User: The target is a DUF1878 domain-containing protein from Bacillota.

Target sequence: MNRLEDKERLDFLEFRQELLFSNSSIDRLLFEYRVTKIQYEQIMDLFDSIRERIGNGETVNHHSYENEVYKIVPQHNHDYHFAESLAQCFHENDRWDEVFVHLYGELPKFQHYLSKQD

Starting minibinder: MSEEDREELAEAIELLMTLPPEERRIALDVIRRVLEKVERGELRGPPFIIGKEAAKELRKKDPLLSDKFARAAAKIVEIYVREMRAR

Here is the predicted structure of the unmutated complex.
Amino acid sequence: MNRLEDKERLDFLEFRQELLFSNSSIDRLLFEYRVTKIQYEQIMDLFDSIRERIGNGETVNHHSYENEVYKIVPQHNHDYHFAESLAQCFHENDRWDEVFVHLYGELPKFQHYLSKQD
Amino acid sequence: MSEEDREELAEAIELLMTLPPEERRIALDVIRRVLEKVERGELRGPPFIIGKEAAKELRKKDPLLSDKFARAAAKIVEIYVREMRAR
Repeated sequence: MNRLEDKERLDFLEFRQELLFSNSSIDRLLFEYRVTKIQYEQIMDLFDSIRERIGNGETVNHHSYENEVYKIVPQHNHDYHFAESLAQCFHENDRWDEVFVHLYGELPKFQHYLSKQD
Repeated sequence: MSEEDREELAEAIELLMTLPPEERRIALDVIRRVLEKVERGELRGPPFIIGKEAAKELRKKDPLLSDKFARAAAKIVEIYVREMRAR
């Protein structure tokens, strides 16, 4: 294994250790799905972009959001549960609250969850 | 300070310098106050956790700030806390 691959592996293990130490719902999700630090940073940049589009009055389709997540984390391609969990975990942690509501707020399966967030 | 830390610090500072002056002042003020709390023993924990506290404080003061700037503030704090403890 070359030195670049060793460094990437060590960076990943360090990130996983940080996730375990922090142990919020978003940290556990990232750990369980083996998301890398670079992928997570790209996910957060995606959420900033969606926030900006919502703030500009645009409607963002949840299928489009899910497809963008698949591009960032291709090891979970077509895993819409992962994409849903990302947005929900951020909402639970008071981050990008309006993004989850915009993407999923009208879906029947999330109505119970949303009724509890008062 | 390690070579990696020096590179990451430079990148984080450069990014914060791209902010408009008022937002930049807010970010630097948050960094300063967090580091002062660490120096006084009022904020404890691993350097990366203290960095995350700085990002959290910055997001409170500037809620629409792009997250990359909050991450830059976190990185700066993390590196400085590590350096403070290496003495």

Reply: Every structure and outcome here is a computed prediction, not a measurement.

User: The first variant changes the binder's E to Y at position 4 and K to Y at position 52. E4 forms a salt bridge with target K7, near target D11; K52 bonds to target S22 and D27. Gain, loss or no change?

Reply: A large predicted loss, with no reliable bound structure. Tyrosine cannot replace either residue's charge pairing, a likely cause, though the edits' effects are inseparable.

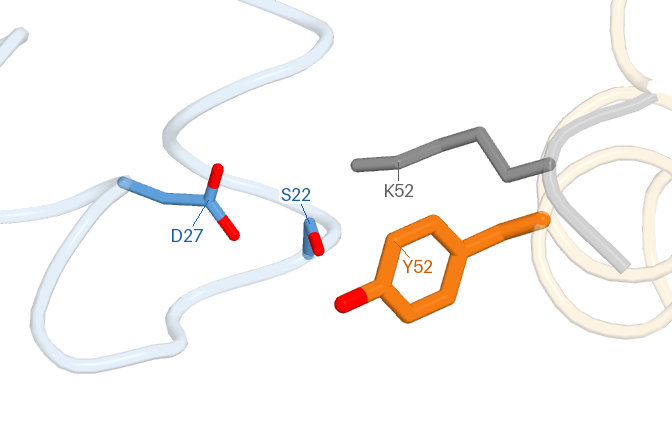
K to Y at position 52 beside target S22 and D27, with the old side chain gray, the new orange and target residues blue. Dashes in these pictures mark polar contacts in a single prediction; the description keeps to bonds found in a majority of the models.

User: Binder F48 rests against target E18 and F21. What does F to L at position 48 do to binding?

Reply: It greatly weakens predicted binding, leaving the binder's placement uncertain. Leucine probably cannot reproduce the flat ring's fit against target F21.

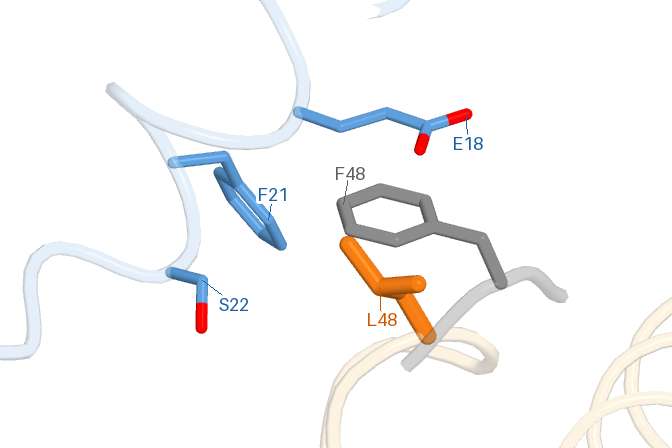
F to L at position 48, near target E18, F21 and S22.

User: Binder D67 has a salt bridge with target R95, a backbone hydrogen bond with target D48 and contact with target W96. Does binding survive D to Y at position 67 intact?

Reply: No, it is predicted to weaken sharply, and no convincing complex emerges. A bulky, neutral ring presumably suits this charged site poorly.

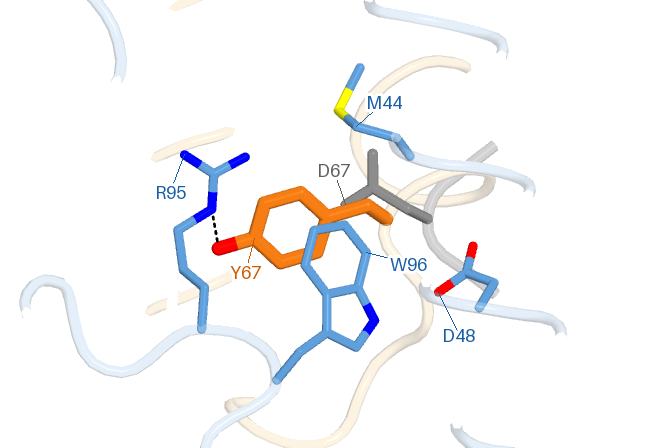
D to Y at position 67, near target D48, R95 and W96.

User: Take D to E at position 67 with K to R at position 75, where the lysine sits near the target's similarly charged K37. How is the thermodynamic favourability of binding affected?

Reply: It goes down in the prediction. E67 keeps the aspartate's partners and adds target M44, while R75 has no lasting contact. Glutamate's extra length may strain the fit, but either edit could be responsible.

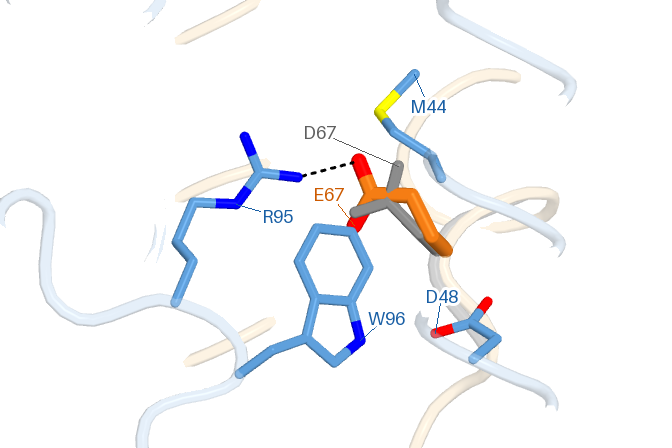
D to E at position 67, near target M44, D48, R95 and W96.

User: Binder P46 and I49 both touch target F21. Gain, loss or no change from P to F at position 46 with I to A at position 49?

Reply: A predicted loss. F46 still meets target F21, but A49 does not. Binder K68 and R71 gain bonds to target D48, binder D67 nears that negative charge, and binder P63 loses its backbone hydrogen bond to target R51. This suggests the binder settles differently, through either edit or both.

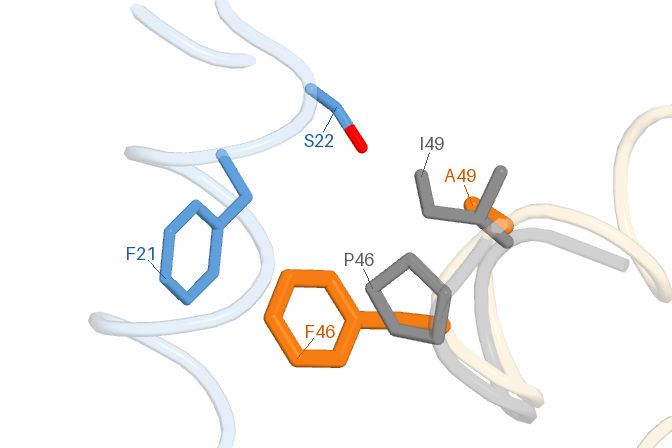
P to F at position 46 and I to A at position 49, near target F21 and S22.

User: What does P to M at position 46, with D to N at position 67, do to binding? The originals contact target F21 and R95, respectively.

Reply: Modelled binding becomes much weaker, without a dependable arrangement. Asparagine has aspartate's size but no charge, so the missing salt bridge is a suspect, as is the lost proline.

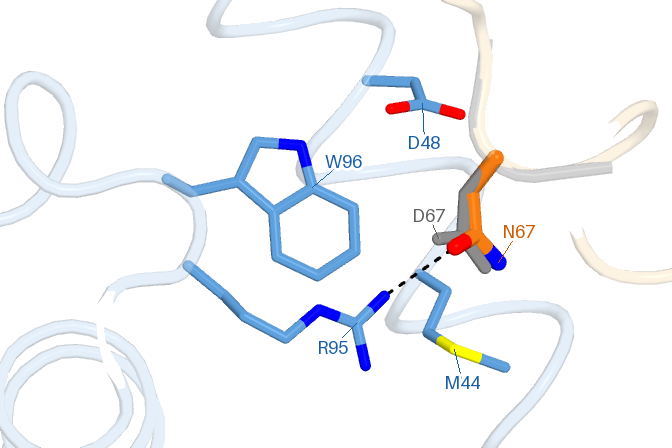
D to N at position 67, near target D48, R95 and W96.

User: Does binding survive D to I at position 67, replacing only the partner of target R95 and W96?

Reply: No, expected binding falls steeply, and the docking is uncertain. Hydrophobic bulk apparently cannot substitute for the carboxylate.

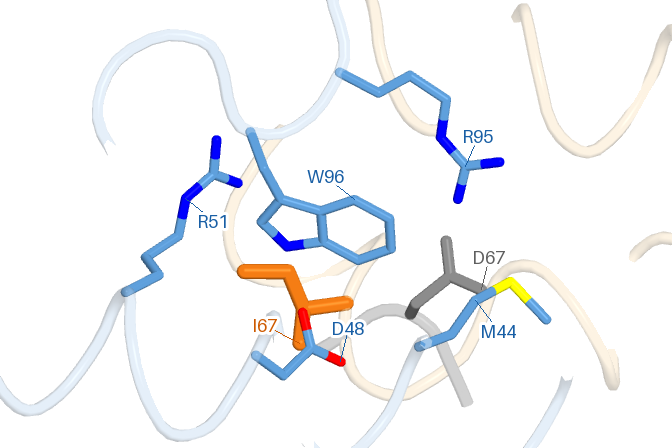
D to I at position 67, overlaid on the earlier design's pose near target R95 and W96.

User: How does P to E at position 46, in the loop touching target F21, affect the favourability of binding?

Reply: Computed favourability goes down, although E46 still touches F21. Proline's rigidity may hold the loop in a useful shape.

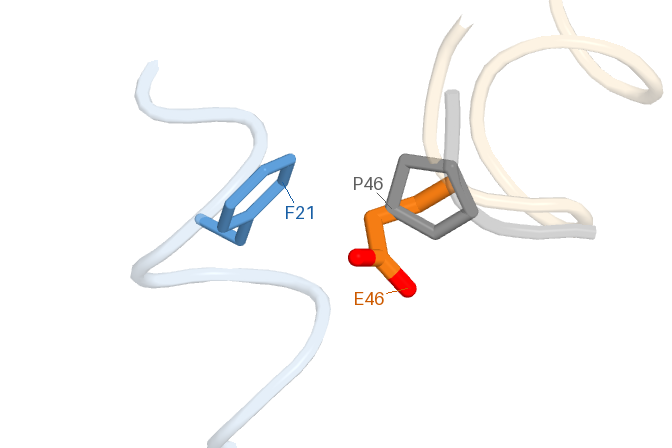
P to E at position 46, beside target F21.

User: Binder R59 lies against target R95 despite their like charges; binder R71 touches target M44 and forms a salt bridge with target D45. Gain, loss or no change from R to Y at position 59 with R to M at position 71?

Reply: A large predicted loss, with no trustworthy complex. Methionine cannot pair with target D45, which may matter, though the tyrosine could also contribute.

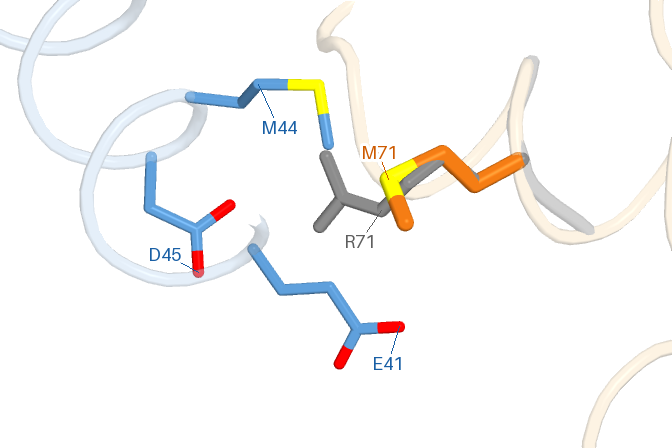
R to M at position 71, overlaid on the earlier design's pose near target E41, M44 and D45.

User: Back at the proline against target F21, what does P to W at position 46 do?

Reply: It greatly weakens predicted binding. W46 keeps that contact, binder K68 gains a backbone hydrogen bond to target D48, and binder R71 approaches the positive target R95. Trading proline's constraint for a large ring may displace the binder.

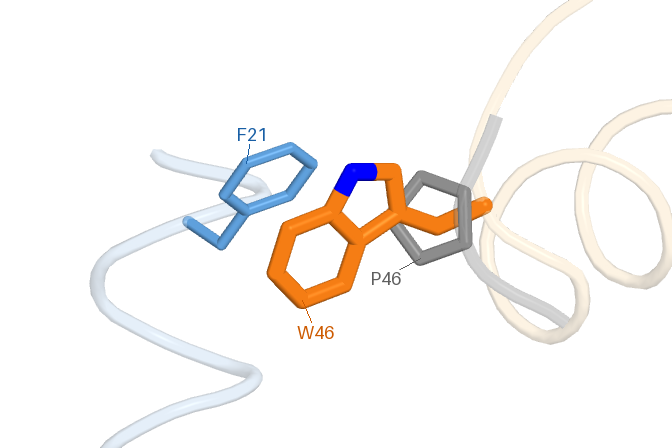
P to W at position 46, beside target F21.

User: Binder I49 touches target F21, while binder L64 only grazes target R51. Does binding survive I to A at position 49 with L to R at position 64?

Reply: Yes, it is predicted to improve, and this variant replaces the starting design as the template. A49 touches target F21, R64 has no settled partner, and binder P63 loses its hydrogen bond to target R51. These contacts do not explain the gain, and neither edit can be credited alone.

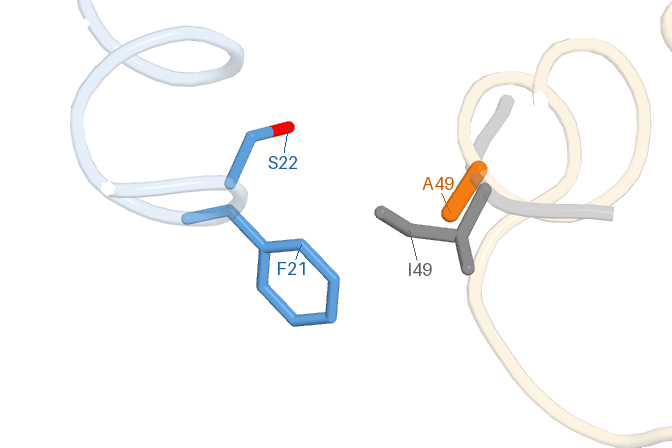
I to A at position 49, near target F21 and S22.

User: How is favourability affected by R to Q at position 59 with R to K at position 71? The first arginine meets target R95, the second target M44 and D45.

Reply: It drops sharply in the prediction, leaving no clear binding mode. Keeping a positive charge at 71 is insufficient here, so arginine's reach or shape may matter at either position.

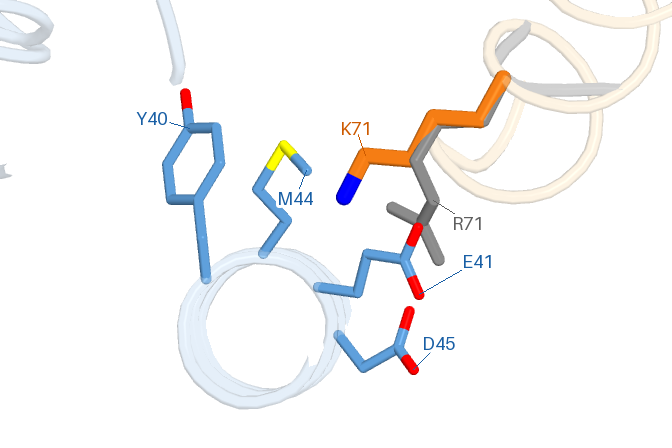
R to K at position 71, overlaid on the earlier design's pose near target E41, M44 and D45.

User: Binder D62 sits in a loop without consistent target contact. Gain, loss or no change from D to L at position 62?

Reply: A predicted gain, making this the template. L62 has no regular partner either, but binder R64 now forms a salt bridge with target E98 and lies against target R51 despite their like charges. The effect is probably indirect, through a reshaped loop or an arginine freed from a neighbouring negative charge.

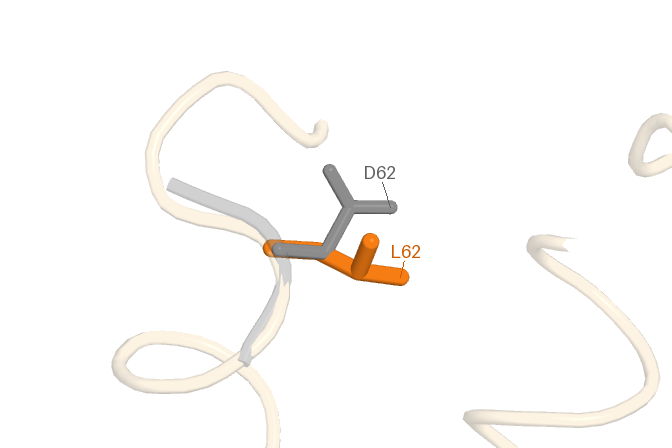
D to L at position 62, with no target residue close enough to draw.

User: What does F to Y at position 48 do to binding? It adds a hydroxyl to the ring touching target E18 and F21.

Reply: It weakens modelled binding severely. Y48 keeps target E18 but loses F21, and binder R64 parts from target R51 and E98. The polar group may prevent the ring from seating.

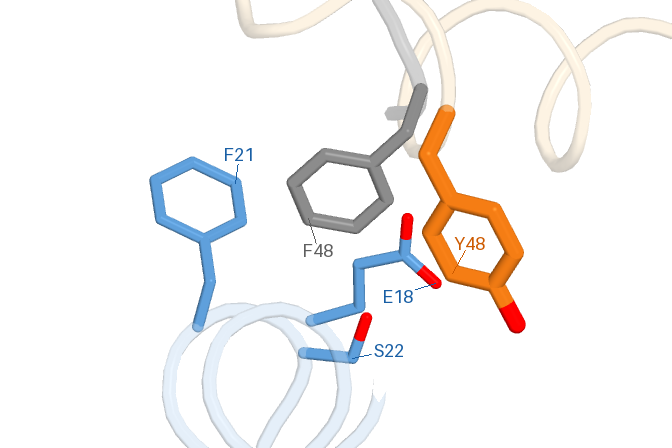
F to Y at position 48, near target E18, F21 and S22.

User: Does binding survive P to A at position 46 with R to P at position 64? P46 touches target F21; R64 meets target R51 and E98.

Reply: No, predicted binding is far weaker, and the binder cannot be placed reliably. Proline cannot pair with target E98, and both edits alter loop flexibility, so either could be at fault.

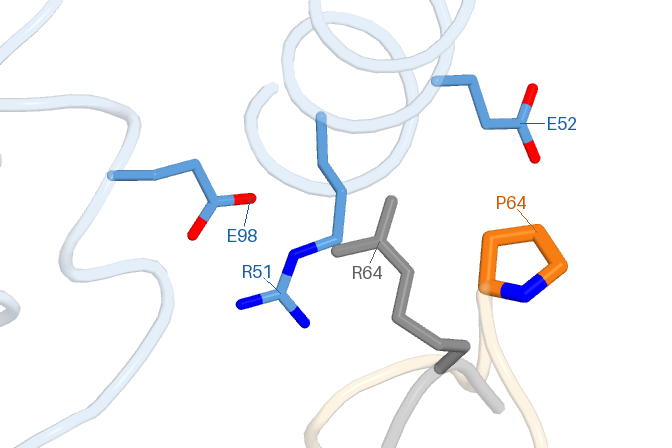
R to P at position 64, near target R51, E52 and E98.

User: How is favourability affected by F to H at position 48, again replacing the ring against target E18 and F21?

Reply: Computed favourability falls steeply. H48 retains only target E18, and binder R64 leaves target R51. Binder K68 and R71 gain bonds to target D48, which binder D67 also approaches. The smaller, more polar ring probably suits target F21 poorly.

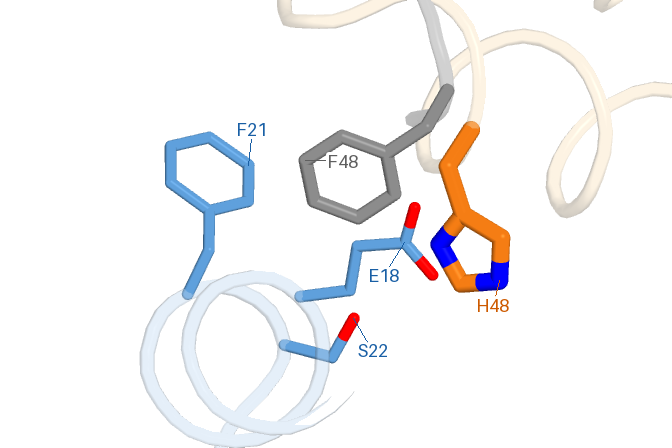
F to H at position 48, near target E18, F21 and S22.

User: Which design is best overall?

Reply: The template carrying I to A at position 49, D to L at position 62 and L to R at position 64. It is predicted to bind far better than the start, with a confidently modelled interface.

Its sequence: MSEEDREELAEAIELLMTLPPEERRIALDVIRRVLEKVERGELRGPPFAIGKEAAKELRKKLPRLSDKFARAAAKIVEIYVREMRAR

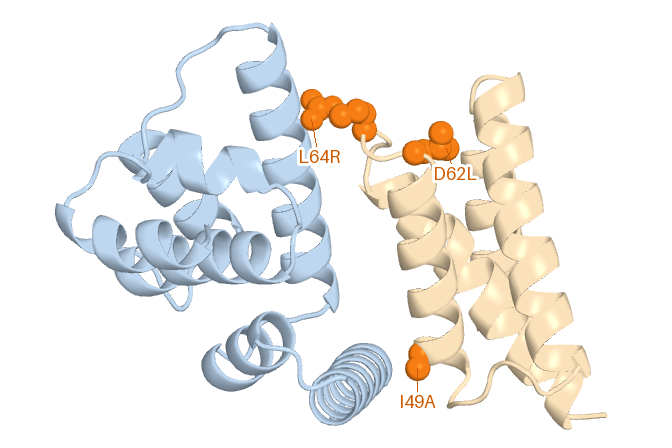
The final complex, with the target pale blue, the binder pale orange and side chains that differ from the start as orange spheres.

User: What does this target want from a binder?

Reply: The predictions favour a rigid proline at binder position 46 and a nonpolar phenylalanine ring at 48, both against target F21, and a short, negative aspartate at 67, beside target R95 and W96. They also favour an uncharged leucine over aspartate at 62, outside direct contact.

Positive side chains appear useful opposite the target's acids: binder K52 with target D27, binder R64 with target E98, and binder R71 with target D45, although that evidence comes from paired edits.

The predictions argue against replacing the proline at 46, putting leucine or polar rings at 48, and removing the charge at 67.